# Designing a minibinder for a BlaI/MecI/CopY family regulator

The target is a BlaI/MecI/CopY family transcriptional regulator from a Clostridiaceae bacterium.

Target sequence: MRNACEKISGSELTVMRVLWEAGEPIPLAVLRERLAQERSWEPSTVKTLLRRLCTKGVVAQEKREVFYYMPLVSEAEYHESAAGALLDQVFGGSAAGLVASLVNGNRISDGELDELWRYLESRKGKP

Starting binder, the first template: SSPAKREVLRAALKIVGKAVDEFIEEAQEEDEDLPLTPAEKEQLEENGRKIYSIMIRLVIEKLKQ

This is the structural model for those sequences.
């Protein structure tokens, strides 16, 4: 299965957020009802977004009395996969080269790494 | 630690941050029929911050190997 390295649009993320918050498989009617708090989408629009997400391998469809939908990846798994894919993209598969440059050319001690980590944690949530 | 090391780290952080900003900007591009709400844009920004934090963690983990 291809990881969630494919881009999820803002509208698709809105659907994913509802699915993640549900904590269980939900039918289209429930999904639409929850989406109505923020958006007024036609059923065909929601079905199209769900189809795209199924094609991307991040949503599963299951037939019960009606069709039910559920995320195939957790929110944390999505974030990890996206972060990894972006690192590969930025460094052209040579992220090791940049990392090696930081380590070998300018050696970073364990203490300096701890300081960097604490600094980044203090900036968490920066817009 | 030396000023040179701090400048290298700052440059790396800017490159990573720019990549995340572009990733979020592309996700904000939308079909003409599905404009994003302000709340959805904020959710994308939050999504970007989470991704950025994980990217930095992955870089740090690699440096410790």
């Amino acid at each position: 299965m291809r990881n969630a390295c494919e881009k999820i649009s803002g509208s698709e993320l809105t659907v994913m957020r509802v699915l993640w918050e549900a904590g269980e498989p939900i039918p289209l009617a429930v999904l639409r009802e929850r989406l109505a708090q923020e958006r007024s989408w036609e059923p065909s629009t929601v079905k199209t977004l769900l189809r795209r997400l199924c094609t991307k391998g991040v949503v599963a469809q299951e037939k019960r009395e009606v069709f039910y939908y559920m995320p195939l990846v957790s929110e944390a798994e999505y974030h990890e996969s996206a972060a990894g894919a972006l690192l590969d993209q930025v460094f052209g598969g040579s992220a090791a080269g940049l990392v090696a440059s930081l380590v070998n050319g300018n050696r970073i001690s364990d203490g300096e790494l701890d300081e960097l980590w604490r600094y980044l944690e203090s900036r968490k949530g920066k817009p | 630690s030396s000023p040179a090391k701090r400048e290298v780290l700052r440059a790396a952080l800017k490159i990573v941050g720019k990549a995340v900003d572009e990733f979020i900007e592309e996700a904000q591009e939308e079909d003409e029929d599905l404009p994003l709400t302000p709340a959805e844009k904020e959710q994308l920004e939050e999504n970007g911050r989470k991704i950025y934090s994980i990217m930095i963690r992955l870089v740090i983990e690699k440096l410790k190997q």

All structures and binding effects described here are computed predictions, not measurements.

## The binder's loop and second helix

How would binding shift if the binder took on L34I, M55A and K62I? It would likely weaken, so the template stays. In the loop, I34 still rests on the target's W41, T45 and L49, and position 62 remains out of contact. But M55 spans the target's A83, L86 and L87, whereas alanine reaches only L87. Thinner coverage of this non-polar patch may contribute, as may the lost salt bridge from binder R57 to target E80.

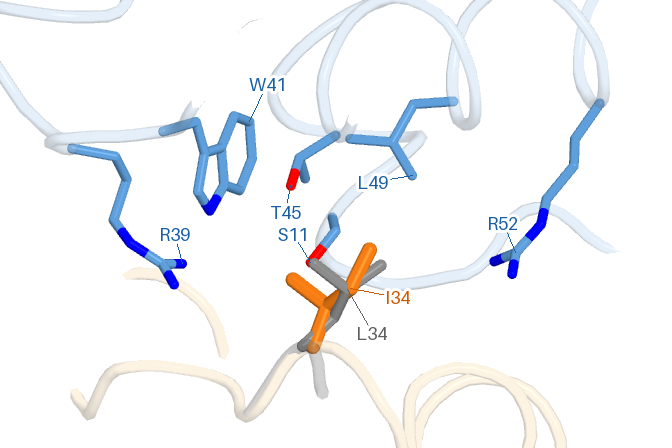
L34I near the target's W41, T45 and L49, with the old side chain gray, the new one orange and target residues blue. Each close-up shows one of several predicted models, with close polar atoms joined by dashes; the text goes by what most predictions agree on, which may be fewer bonds.

How do K50L and Y52I alter the way the binder recognises the target? Predicted recognition worsens, and neither is kept. Leucine preserves K50's contact with target H79 but has no charge to pair with E75. Y52 only grazes the target's L120 and R123, while I52 meets K124. Binder L9 also loses its non-polar partners, so the missing salt bridge is just one possible cause.

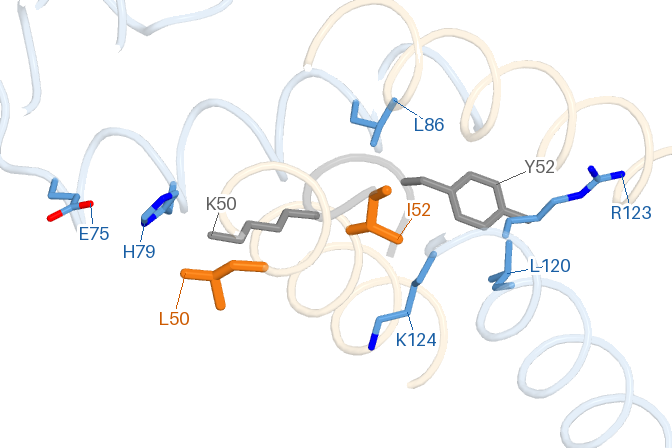
K50L and Y52I with the target's E75, H79, L120, R123 and K124.

## Non-polar contacts along both helices

Would skipping the L13V, F23M, I51T mutant mean missing a better binder? No, predicted binding falls sharply, and no reliable placement emerges. In the template, L13 touches target L120, F23 touches L86, and I51 lies across H79, A82 and A83. Smaller, more flexible or more polar side chains may cover these surfaces poorly, but the new contacts cannot be read.

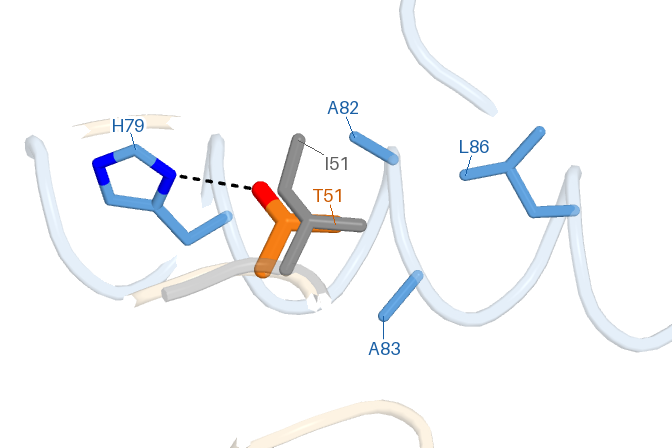
I51T with the target's H79, A82, A83 and L86.

Is the V8S, E40R, I56M, L63T mutant predicted to bind more strongly? No, it appears far weaker, with its position on the target uncertain. The template's V8, I56 and L63 meet non-polar target residues, L63 nestling among L102, V103, I108 and L113. Serine and threonine bring hydroxyls to that oily surface, and E40R turns a salt bridge with target R39 into possible repulsion. Any of these could contribute.

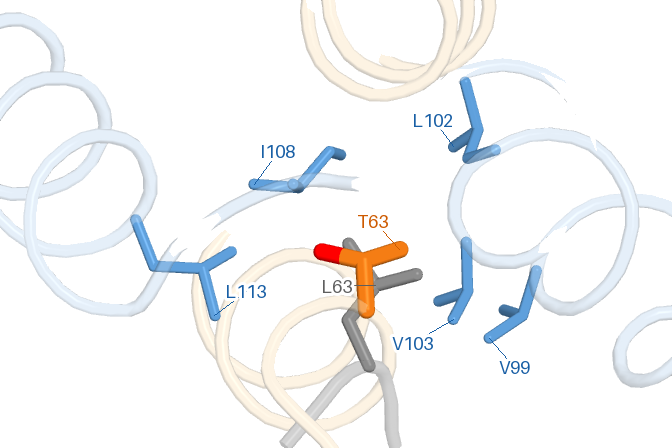
L63T, laid onto the template's pose, with the target's L102, V103, I108 and L113.

What would E26I, E30D and I54S do to binding? It would likely weaken greatly, and again no dependable complex is predicted. The template's E26 lies against target K7, E30 has no steady partner, and I54 covers H79, E80 and A83. A small, polar serine could leave that spot exposed, though its effect is not isolated.

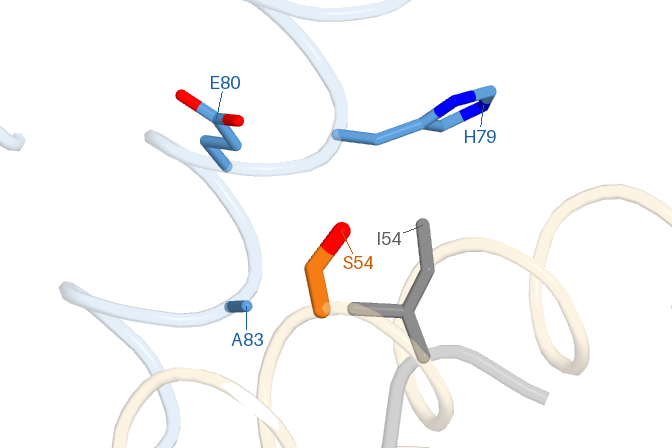
I54S with the target's H79, E80 and A83.

## Around the target's Y78 and H79

How do F23Y, R49K, I54M and I56V change recognition? It is predicted to be about the same, and the template stands. Y23 keeps target L86, reaches K7 and hydrogen-bonds to Y78 through its added hydroxyl. K49 loses target G125, M54 holds E80 and A83 without H79, and V56 still meets L120. Gains and losses may cancel.

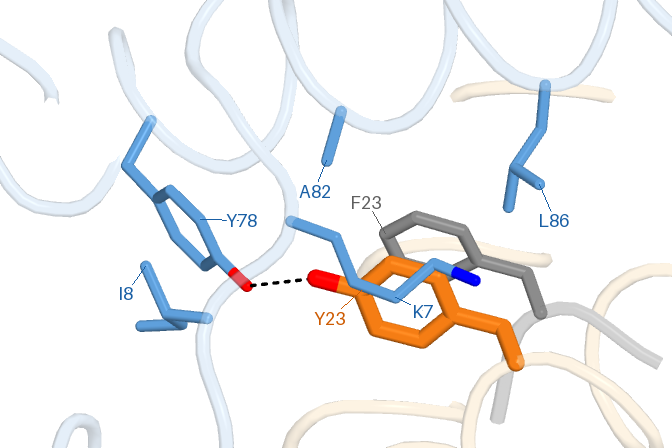
F23Y with the target's K7, Y78 and L86.

Would passing over R6M, L36F, I51N and I60V forfeit a better binder? No, computed binding declines, and the binder shifts on the target. N51 hydrogen-bonds to target H79 and touches L13 but abandons A82 and A83. V60 keeps target W117 while losing L113 and L116. F36 trades target G10 for S11, W41 and T45, and position 6 stays marginal. The new contacts may not repay the lost non-polar ones.

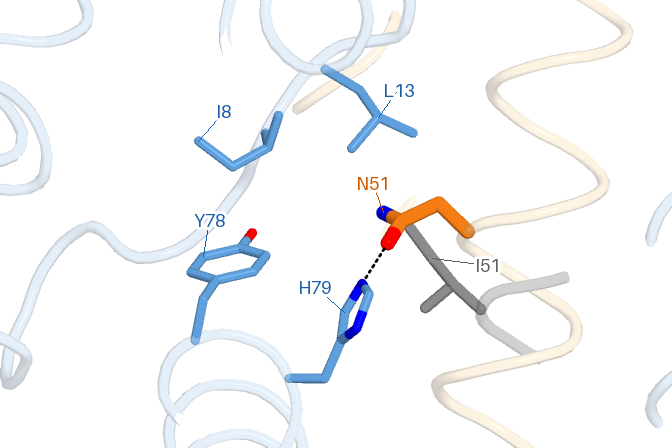
I51N, with the old binder laid onto the new pose, near the target's L13, Y78 and H79.

Is the L13I, N47E, S53P mutant expected to bind more tightly? No, it appears weaker. Binder N47 hydrogen-bonds to target Y78 and H79; glutamate keeps only the H79 bond and brings a negative charge close to E75. Binder I13 loses target L120. Position 53 has no steady contact either way, but proline could distort the second helix.

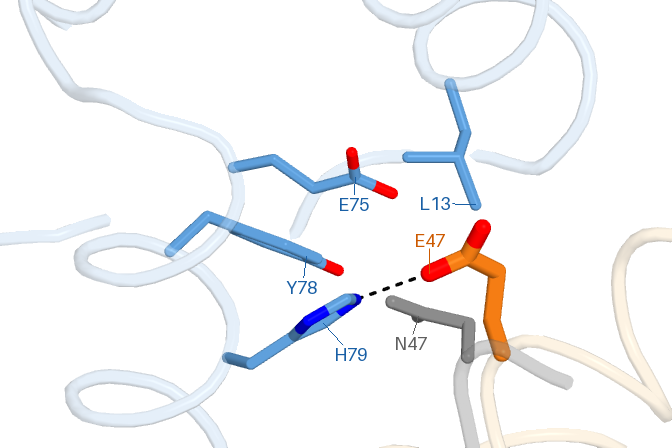
N47E with the target's L13, E75, Y78 and H79.

## The far end of the binder's second helix

How would binding respond to L9I, I54F, I56W and L63M? It would likely weaken greatly, so none is retained. I9 loses target L102, and M63 gives up L102 and I108 while reaching V99. F54 exchanges target A83 for A76, and W56 exchanges L120 for W117. The R57 salt bridge to target E80 also disappears. All the replacements are non-polar, which suggests that shape matters too.

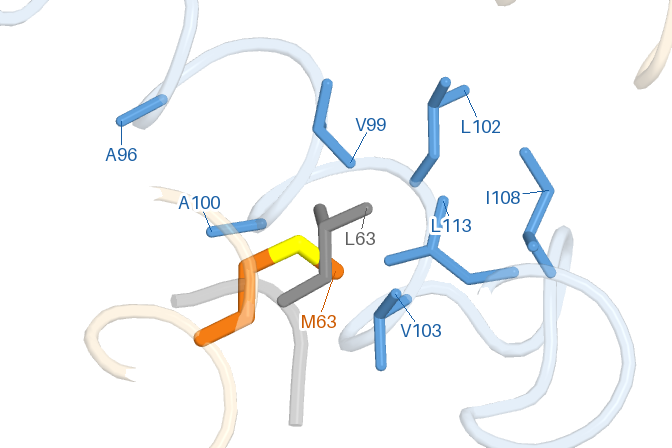
L63M with the target's V99, L102, V103, I108 and L113.

How do L58R and K62F affect recognition? Predicted recognition improves, and this mutant becomes the template. L58 touches target A83 and L87. Arginine's long chain keeps L87, while its charged tip forms a salt bridge with E80 and a hydrogen bond to that residue's backbone. Where K62 had no steady partner, F62 rests on target V99. Both suit their surroundings, but neither is tested alone.

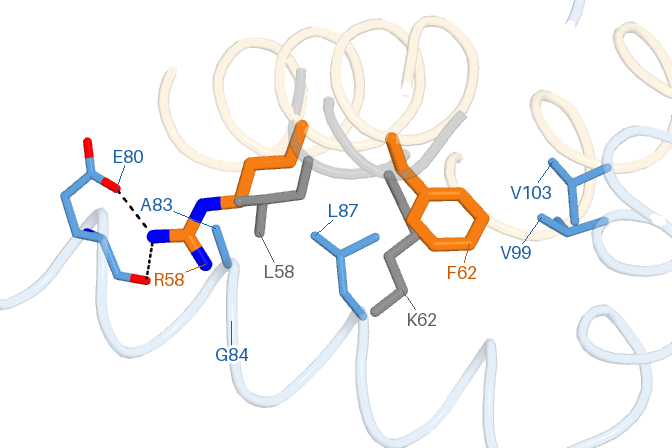
L58R and K62F with the target's E80, A83, L87 and V99.

## The first helix, the loop and their neighbours

Would omitting L9F and L34V mean overlooking a better binder? No, predicted binding is about the same, and the template is unchanged. The larger F9 adds target I108 to its L116 contact, while the shorter V34 leaves T45 and L49 and only brushes R39. These effects may offset each other.

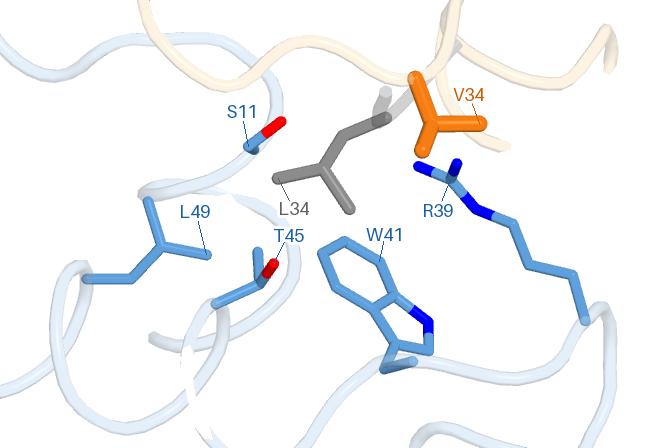
L34V with the target's R39, T45 and L49.

Is the E26I, K50G mutant predicted to bind more strongly? No, it appears weaker and is set aside. Isoleucine cannot form the salt bridge that E26 now makes with target K7. Glycine removes the side chain that lay against target H79, and may also loosen the second helix.

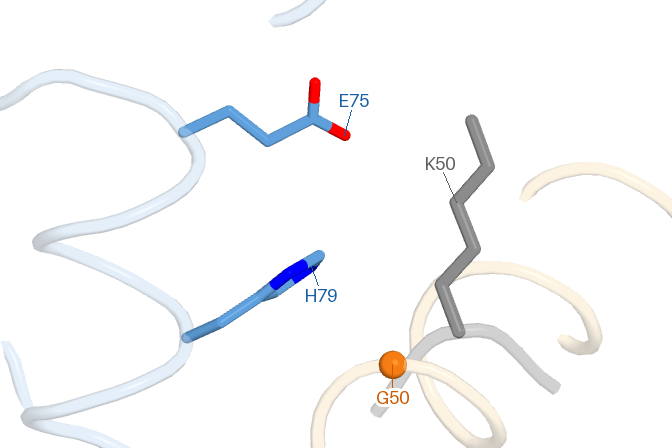
K50G with the target's E75 and H79.

How would binding shift with V16I, A27Q and I54V? It would probably strengthen, and all three enter the template. Q27, on the first helix, keeps alanine's backbone hydrogen bond to target G10 and adds bonds to Y78 and the I8 backbone. I16 only skims target L87 and V90, and V54 retains E80 and A83 but loses H79. Glutamine's amide is a plausible, unproven source of the gain.

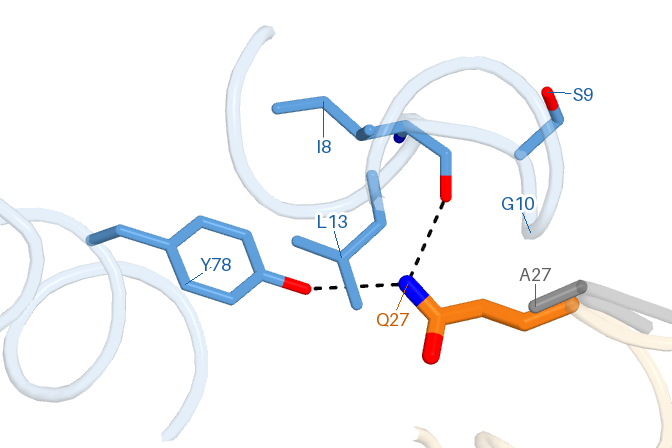
A27Q with the target's I8, G10 and Y78.

How do F23W, Q27A, N47V and K50G alter recognition? It is predicted to worsen, so the template holds. W23 keeps target L86 and trades E6 for L13 and Y78. A27 loses the bonds to target I8 and Y78, V47 cannot hydrogen-bond to Y78 or H79, and G50 drops the E75 salt bridge. A larger ring apparently does not make up for these polar contacts.

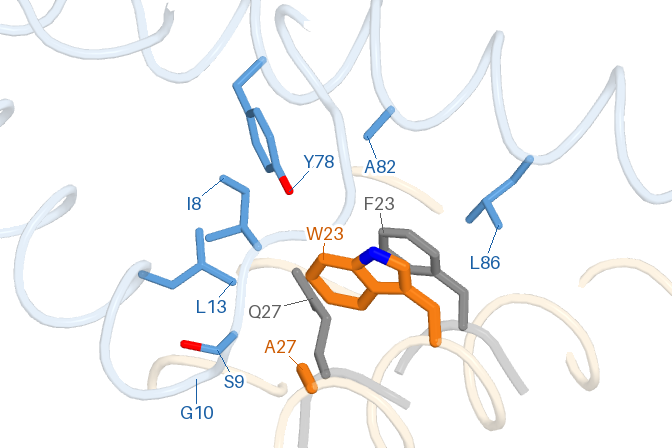
F23W and Q27A with the target's I8, G10, L13, Y78 and L86.

Would leaving out K5R and E30V cost us a better binder? No, modelled binding is comparable, and neither is adopted. K5 hydrogen-bonds to the backbone of target R107; R5 instead bonds to that of L102 and pairs with E112. V30 loses only faint contacts with target K7 and S9. Either positive side chain seems to find partners at position 5.

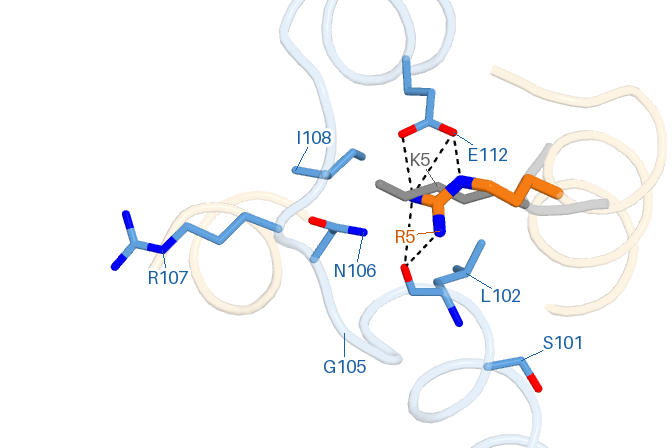
K5R with the target's L102, R107 and E112.

Is the I15K, E29N, D31E, L44V mutant expected to bind more tightly? Yes, it appears stronger and becomes the template. The replaced residues' contacts do not explain this. K15 largely withdraws from target V90, S94 and A95, and V44 only grazes G10 and L13. N29 remains free, and E31 loses D31's contacts with target S9, S11 and R52. However, the binder shifts: its I16 settles against target L87 and F91, and its D33 now engages S9, S11 and R52. That resettling may underlie the gain.

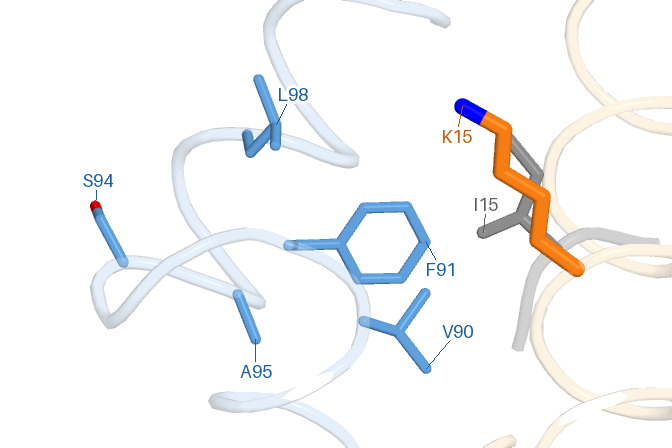
I15K with the target's V90, S94 and A95.

## The whole interface

The best design carries I15K, V16I, A27Q, E29N, D31E, L44V, I54V, L58R and K62F. It is predicted to bind far better than the starting binder, with a confidently modelled interface.

Final sequence: SSPAKREVLRAALKKIGKAVDEFIEEQQNEEEDLPLTPAEKEQVEENGRKIYSVMIRRVIEFLKQ

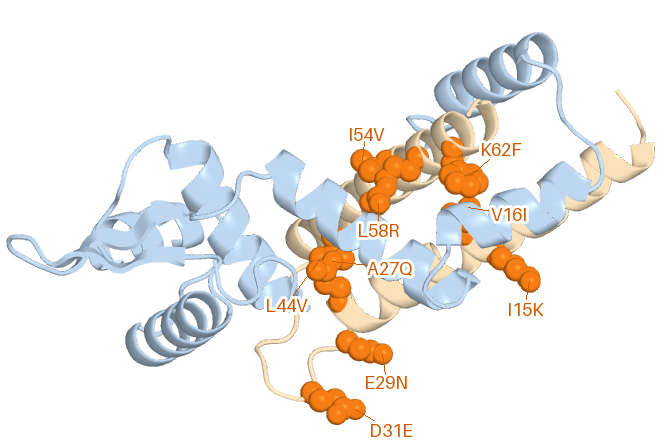
The final complex, with the target pale blue, the binder pale orange and side chains that differ from the start as orange spheres.

The predictions favor non-polar cover of the target's A82, A83, L86, L87 and F91, supplied by binder I16, F23, I51, V54 and M55. At 54, moderate size seems best: valine, isoleucine and methionine appear in designs that hold up, serine and phenylalanine in far poorer ones. Binder V8, L9, I56, I60, F62 and L63 extend this cover over the target's helices from A96 to L120.

Around these surfaces, the predictions favor matched polar groups. The binder's amides Q27 and N47 bond to target Y78, and N47 also to H79. Positive binder residues at 5, 50, 57 and 58 face the target's E112, E75 and E80, while binder D33 and E40 pair with R52 and R39.

Since replacements always come in groups, the cautions are inferences. The predictions argue against small or polar residues at binder positions 51, 55 and 63, removing the lysine at 50, placing like charges near target R39 or E75, and putting proline or glycine in the second helix.